Scientist: How does this 66-residue minibinder sit on the transcriptional regulator AcuR?

Target: MVMHTRSTEDFRERLLEAGVALFAETGYHGTGIKDIVERARVPKGSFYNYFESKEAFGAAILHHYAQEQAAEWKRYSLEAASSDPLLALRGIYERIVADYEDCEDRCGCLIGNFAGEIAQSSDLCRVAARSTVAEWRIGCTHYLRRGQEYGSVRRDLSADAMADLFWNAWEGSLLRMKLDDSVEPLKACVHSMFNLFFKSPQQRSSPV

Starting binder: DDEDASLRSDMEFQKLMDKYSEKLGELFDIASDSSDDDDKDKKRKFIDKSLKELDDIEEEIKRLLR

Predicted complex (target, then binder):
């Protein structure tokens, strides 16, 4: 085999892609390095050229997933742009719901799944998961604070406290989506948060 | 005016988020590397320092968003 820079980068990326898929299908503890290299179609020696351990790989998977989600967030935020920050944030989450609705495999949030499996046993994976959650919460806080300035978001609670509560509600709705095999819990969460909880009393209105 | 202040705050927010993401990437590059054969204590100290820097950036963002 002739080593080439693009070949080497392809192997690492193929390992990461295989890992995301397998961790979503069989979980962290249910997935061995053998499974990963077979799925990625790379030699086992190639794995250890890039990752010192399954734990390091798990952390890299979470970081890779976080980068993909950040790119998706940017795209959604551009597509859902609005002069009203509450409507912009709602638009982002409506697009996320639509993606889950179109997906035959509703695996939920990889970060949420990992929290239940390995966060207590791996500091590296815990950091990766915590950092992703922080990025998402901070992003929501930014929109909610701008919505308070705009006048569409209630001002009697801090934006950070509301974003923290929303994160908990959203993750709970993702769990329920998996249990119910339906996006209806996500839709209900979006309705409750954006039509009721976030809204300024002056702008809250009855559905007609 | 309020529109200019909002735009400056959004720009500062994005700059801090980029700094956070860059630091996180550096942390994971080092943490994933198999170079712990040289000095495990040095790698651990780098991770601990990086975690503190990430926390500091997060606090700065929180102050911006208050």
């Amino acid at each position: 085999m002739v080593m080439h820079t693009r070949s080497t980068e392809d192997f690492r990326e193929r390992l990461l892609e295989a890992g995301v898929a397998l961790f979503a299908e069989t979980g962290y503890h249910g997935t061995g390095i053998k499974d990963i290299v077979e799925r990625a179609r790379v030699p086992k020696g190639s794995f250890y050229n890039y990752f010192e351990s399954k734990e390091a790989f798990g952390a890299a998977i979470l970081h890779h997933y976080a980068q993909e989600q950040a790119a998706e967030w940017k795209r959604y935020s551009l597509e859902a742009a609005s002069s009203d920050p509450l409507l912009a944030l709602r638009g982002i989450y409506e697009r996320i719901v639509a993606d889950y609705e179109d997906c035959e495999d509703r695996c939920g949030c990889l970060i949420g799944n990992f929290a239940g499996e390995i966060a207590q046993s791996s500091d590296l994976c815990r950091v990766a998961a915590r950092s992703t959650v922080a990025e998402w919460r901070i992003g929501c806080t930014h929109y909610l604070r701008r919505g308070q300035e705009y006048g569409s978001v209630r001002r009697d609670l801090s934006a950070d406290a509301m974003a923290d509560l929303f994160w908990n509600a959203w993750e709970g709705s993702l769990l329920r989506m998996k249990l119910d095999d339906s996006v209806e819990p996500l839709k209900a969460c979006v309705h409750s948060m954006f039509n009721l909880f976030f809204k300024s009393p002056q702008q809250r209105s009855s559905p007609v | 005016d309020d529109e200019d202040a909002s735009l400056r705050s959004d720009m500062e927010f994005q700059k801090l988020m980029d700094k956070y993401s860059e630091k996180l990437g550096e942390l994971f590059d080092i943490a994933s590397d198999s170079s712990d054969d040289d000095d495990k204590d040095k790698k651990r100290k780098f991770i601990d320092k990086s975690l503190k820097e990430l926390d500091d950036i997060e606090e700065e963002i929180k102050r911006l968003l208050r």

Colleague: The structures and binding effects are all computed and would need experiments to confirm them. Two binder helices, joined by a loop, lie against a mostly helical surface. The binder's Phe13, Met17, Ile61 and Leu65 cover the patch around target Ile138 and His142. Farther along, its Phe28 contacts target Ala59, His63, Leu124, Val127 and Ala128.

Scientist: Binder Asp10 hydrogen-bonds to target His142, Ser34 grazes target Glu52, and Leu65 contacts target Thr141, His142 and Arg145. What is expected of D10K+S34Q+L65V?

Colleague: Binding is likely much weaker, and no reliable pose emerges. Disturbing two contacts with target His142 may be responsible, though the mutations' effects can't be separated.

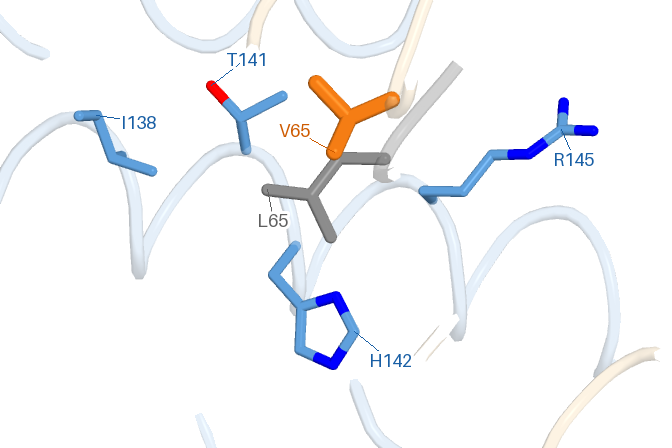
L65V beside target Ile138, Thr141, His142 and Arg145, with the old side chain gray, the new one orange and target residues blue. Throughout, dashed lines are the polar contacts of just the one model drawn; the text follows the consensus of the predictions, so the two can differ.

Scientist: Ser9, in the binder's first helix, has no steady partner. Is binding lost with S9L?

Colleague: No, it's predicted to be preserved. Leucine only brushes target Arg145 and Glu149, probably burying too little surface to matter. The parent sequence stays.

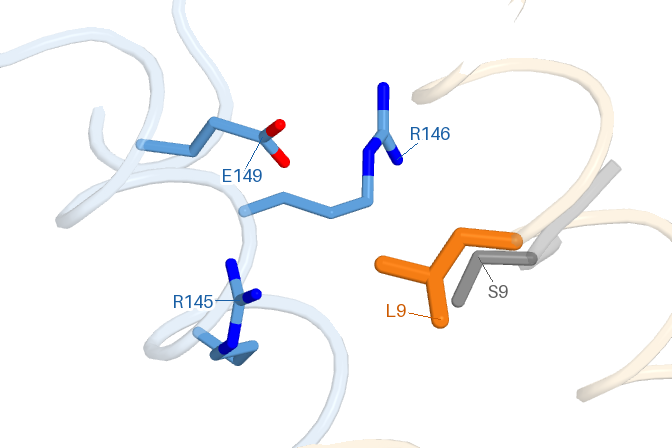
S9L near target Arg145, Arg146 and Glu149.

Scientist: Binder Phe13 rests against target Ile138 and His142, while Gly25 just reaches target His63. Is F13T+G25H going to bind worse?

Colleague: Yes, it's predicted to, and its placement is uncertain. Threonine may cover less than the aromatic ring, or histidine may crowd the space beside position 25.

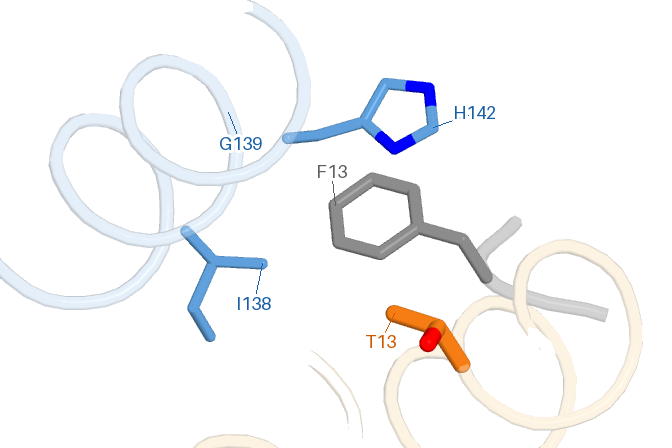
F13T near target Ile138, Gly139 and His142.

Scientist: Leu64, in the binder's second helix, makes no lasting target contact. How should L64M compare with the parent sequence?

Colleague: Likely comparable, so it isn't kept. Methionine doesn't engage the target either. Contacts appear elsewhere, including a salt bridge from binder Asp33 to target Arg12, without evident benefit.

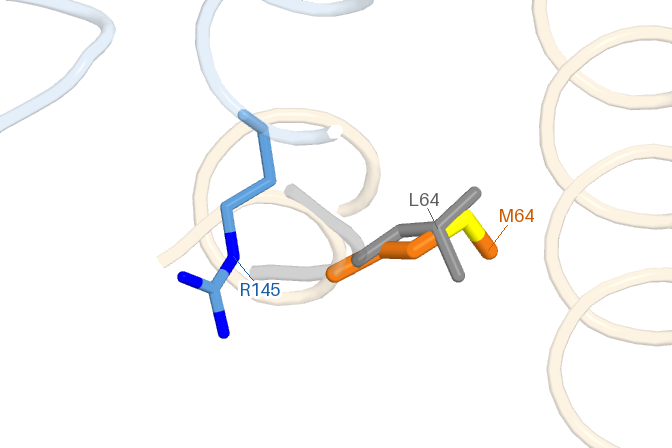
L64M near target Arg145.

Scientist: Does S6T+F13Y+F28V cost binding? Binder Ser6 has no steady partner, but the two phenylalanines cover the patches around target Ile138 and His63.

Colleague: Yes, predicted binding declines, with no dependable pose. Tyrosine's hydroxyl might fit poorly beside target Ile138, but this mutant can't single out a cause.

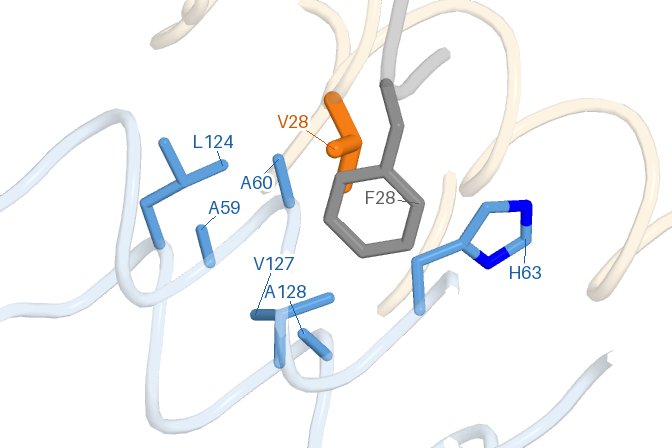
F28V near target Ala59, Ala60, His63, Leu124, Val127 and Ala128.

Scientist: Binder Ser21 hydrogen-bonds to target Glu135, and Gly25 skims target His63. Will S21D+G25A bind worse?

Colleague: No, about equally in the predictions, and the parent sequence stands. Aspartate replaces the hydrogen bond with a like-charge pairing that seems tolerated, while alanine still hardly reaches target His63.

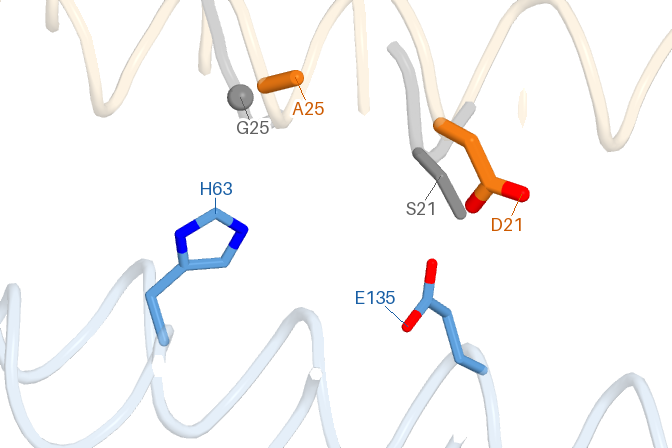
S21D+G25A near target His63 and Glu135.

Scientist: Binder Leu27 makes only glancing contact with target Val127. What's the outlook for L27T?

Colleague: Likely impaired, with no trustworthy pose. So light a contact doesn't explain that. Threonine is shorter, more polar and less suited to helices, any of which might matter.

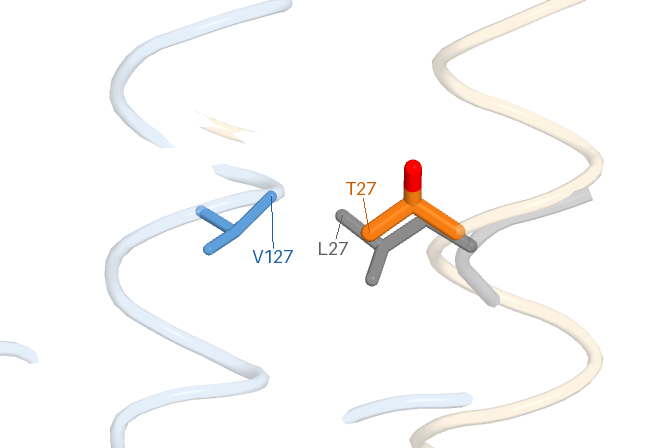
L27T near target Val127.

Scientist: Binder Tyr20 lies against target Ser131 and Glu135, Phe28 spans the patch by target His63, and Arg63 has no steady partner. Is binding lost with Y20H+F28V+R63K?

Colleague: No, it's expected to hold, though the mutant isn't adopted. His20 keeps the packing and hydrogen-bonds to target Glu135, while Val28 meets target Ala60 and His63. Neither large ring appears essential.

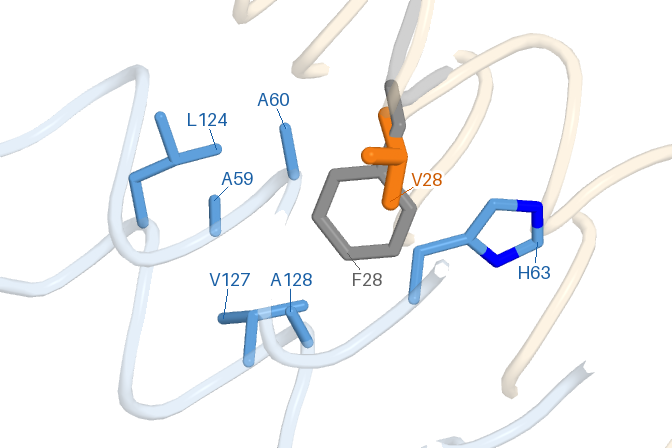
F28V beside target Ala59, Ala60, His63, Leu124, Val127 and Ala128.

Scientist: Binder Ser34 grazes target Glu52 from the loop, and Leu51 leans on target Val127. Is S34P+L51E going to bind worse?

Colleague: No, it's predicted to bind better, and it becomes the parent sequence. Glu51 retains the contact with target Val127 and forms salt bridges with target Arg126 and Arg130. Pro34 still only grazes target Glu52. Charge pairing is a plausible cause, although proline may also help by stiffening the loop.

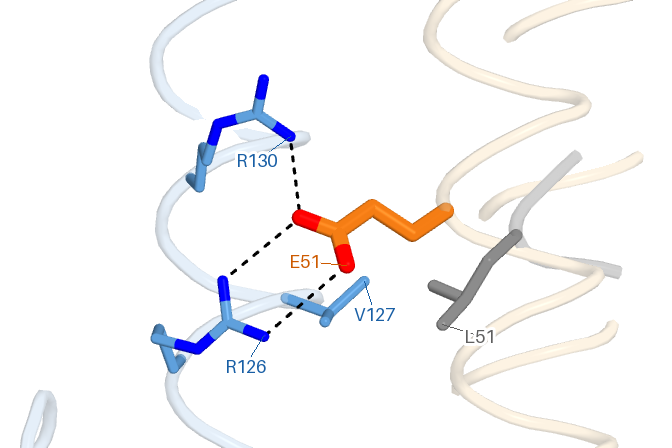
L51E near target Arg126, Val127 and Arg130.

Scientist: Binder Ser6 now brushes target Glu149. What should S6E do?

Colleague: Binding is likely comparable, so serine stays. The two glutamates sit close together, but water may screen their repulsion at this edge of the interface.

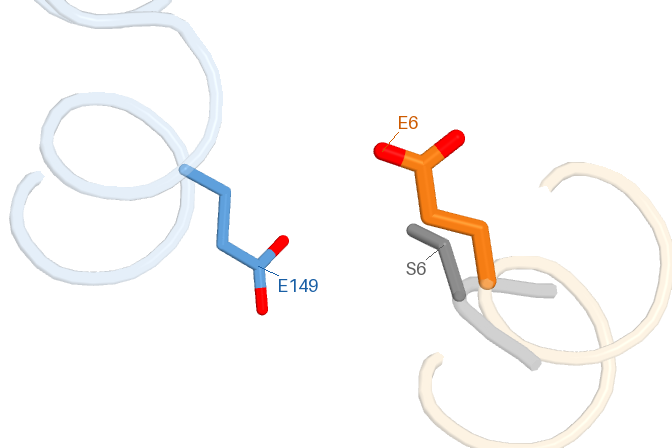
S6E near target Glu149.

Scientist: Binder Phe28 currently contacts target Ala59, Leu62, His63 and Ala128. Is binding lost with F28V alone?

Colleague: No, predicted binding improves, and valine joins the parent sequence. It nestles against target Ala60 and His63, while binder Ser32 gains hydrogen bonds to the backbone of target Glu52 and Ala56. The smaller side chain may let this end of the helix settle more snugly.

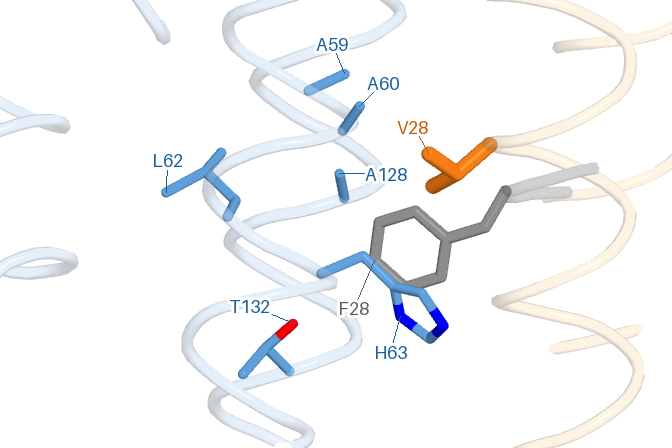
F28V near target Ala59, Ala60, Leu62, His63 and Ala128.

Scientist: Binder Asp10 now pairs with target His142 and Arg146, Lys43 skims target Glu52, and Glu58 contacts target Arg137 and Ile138. Will D10V+K43Q+E58K bind worse?

Colleague: Yes, far worse by prediction, with no reliable placement. Two salt-bridging acids disappear, and the new lysine could repel target Arg137. Each mutation's share is unknown.

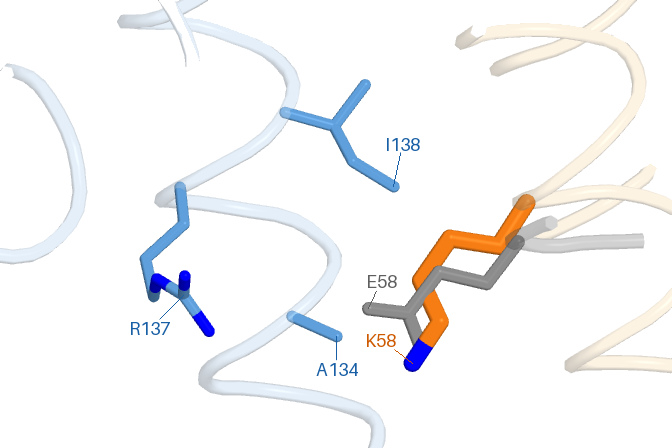
E58K near target Ala134, Arg137 and Ile138.

Scientist: Binder Tyr20 hydrogen-bonds to the backbone of target Ser131 and touches target Glu135. Binder Leu65 meets target Thr141, His142 and Arg145. How should Y20M+L65F fare?

Colleague: Likely worse than the parent sequence. Met20 keeps only target Glu135, and Phe65 rests on target Ile138 and Thr141. Losing contact with target Ser131, His142 or Arg145 could account for it.

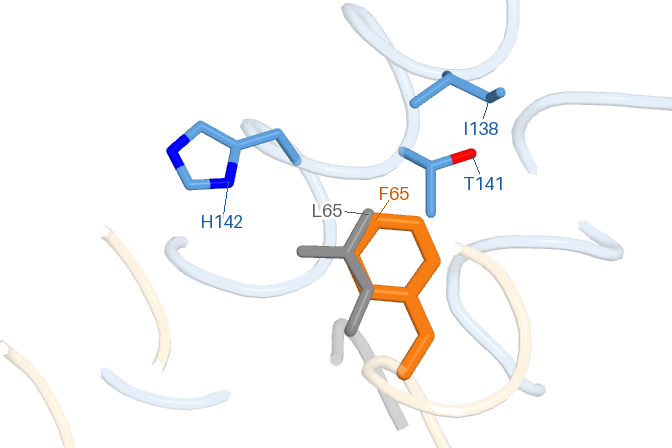
L65F near target Ile138, Thr141 and His142.

Scientist: Binder Ser32 sits against target Ala56 and bonds to the backbone there and at target Glu52. Does S32T sacrifice binding?

Colleague: No, modelled binding is preserved, and serine stays. Of those contacts, threonine drops only the hydrogen bond to target Ala56, suggesting that bond is dispensable.

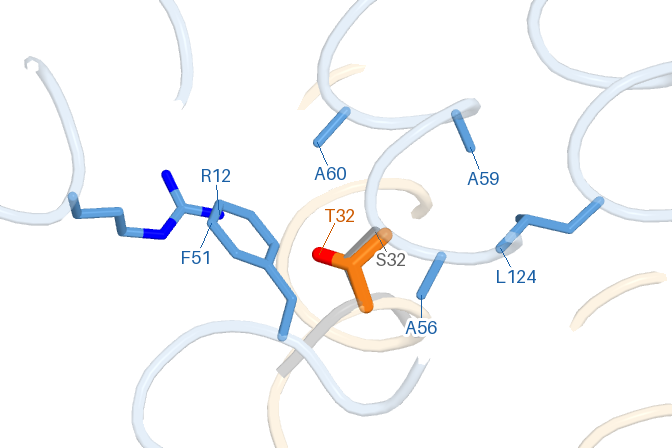
S32T near target Phe51, Ala56, Ala59 and Ala60.

Scientist: Binder Phe13 covers target Ile138 and His142, and Val28 touches target Ala60 and His63. Is F13Q+V28N going to bind worse?

Colleague: Yes, it's expected to be much worse, and no convincing pose emerges. Polar amides probably suit these packing sites poorly, since shedding water is costly without replacement hydrogen bonds. Either mutation could dominate.

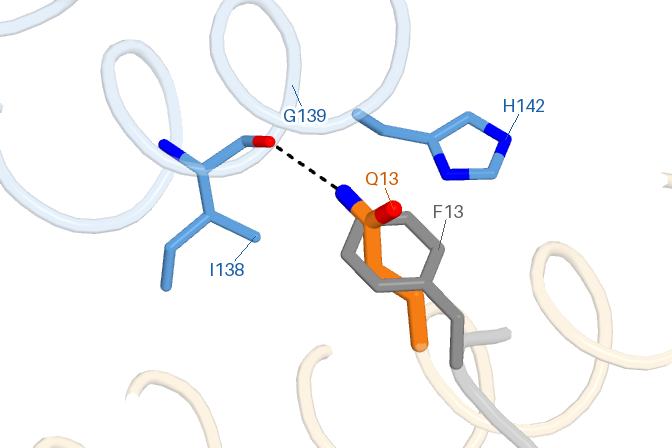
F13Q near target Ile138, Gly139 and His142.

Scientist: Binder Leu27 now presses against target Leu124 and Val127. What is expected from L27V?

Colleague: Likely impaired binding. Valine holds neither contact, and a new salt bridge from binder Lys43 to target Glu52 doesn't compensate. Together with L27T, this suggests leucine's reach matters.

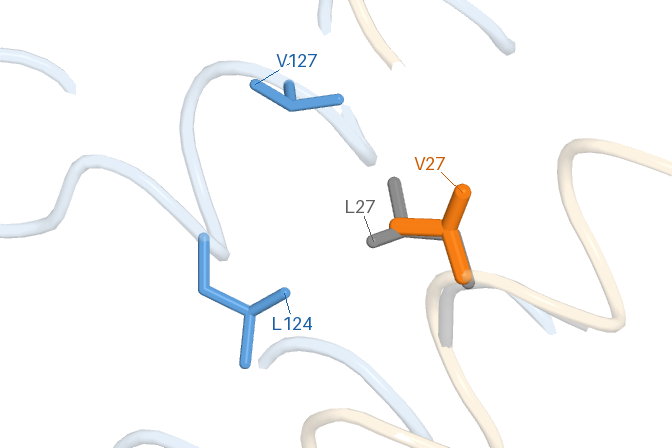
L27V near target Leu124 and Val127.

Scientist: Binder Ser6 currently lacks a steady partner, Tyr20 contacts target Ser131 and Glu135, and Gly25 grazes target His63. Is binding lost with S6E+Y20H+G25T?

Colleague: No, a gain is predicted, and all three enter the parent sequence. Thr25 hydrogen-bonds to target His63, His20 trades the bond to target Ser131 for one to target Glu135, and Glu6 lies near the like-charged target Glu149. S6E alone looks neutral in an earlier parent sequence, so the new bonds are plausible contributors, but neither is isolated.

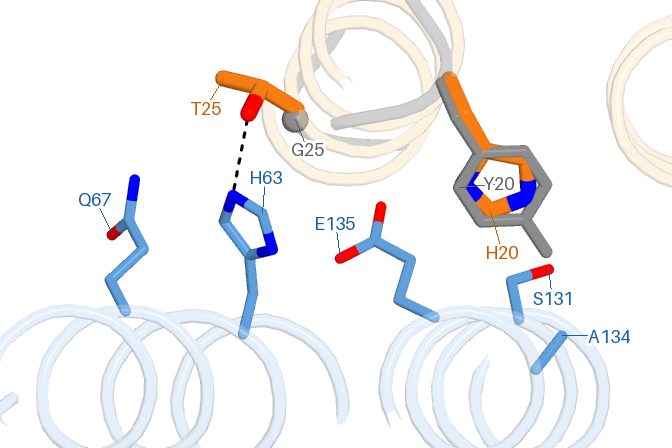
Y20H+G25T near target His63, Gln67, Ser131 and Glu135.

Scientist: Binder Ser32 still touches target Ala56 and shares a backbone hydrogen bond with target Glu52. Will S32T bind worse in this setting?

Colleague: No, about equally as computed, so it isn't kept. Threonine makes the same contacts, and its extra methyl apparently adds little.

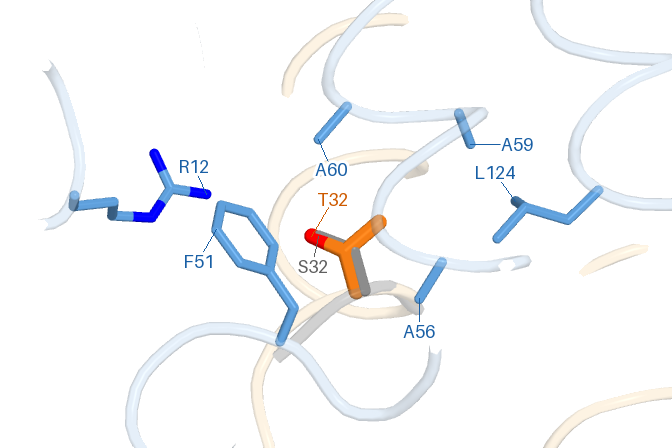
S32T beside target Phe51, Ala56, Ala59 and Ala60.

Scientist: Which design comes out best overall?

Colleague: The one carrying S6E+Y20H+G25T+F28V+S34P+L51E. It is predicted to bind far better than the start, with a confidently modelled interface.

Final binder: DDEDAELRSDMEFQKLMDKHSEKLTELVDIASDPSDDDDKDKKRKFIDKSEKELDDIEEEIKRLLR

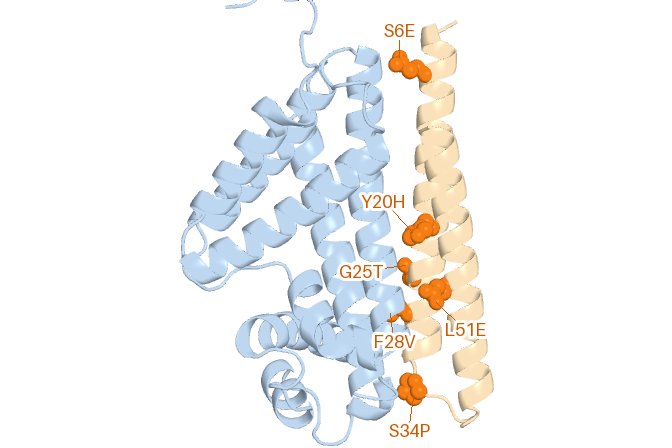
The whole final complex, with the target pale blue, the binder pale orange and side chains that differ from the start as orange spheres.

Scientist: So what does AcuR want from a binder?

Colleague: The predictions favor nonpolar side chains sized to each patch. The binder's Phe13, Met17, Ile61 and Leu65 cover the region around target Ile138 and His142. Binder position 27 seems to need leucine's length to reach target Leu124 and Val127, whereas position 28 favors compact valine against target Ala60 and His63.

Around that packing, they favor matched polar partners. Binder Glu51 and Asp55 face the basic patch of target Arg126 and Arg130, and binder Asp10, His20 and Thr25 hydrogen-bond to target His142, Glu135 and His63, respectively.

They argue against shortening binder Leu27. With less certainty, because the mutations come in groups, they also discourage replacing its Phe13 or Leu65, putting a polar amide at 28, or removing the acids at 10 and 58.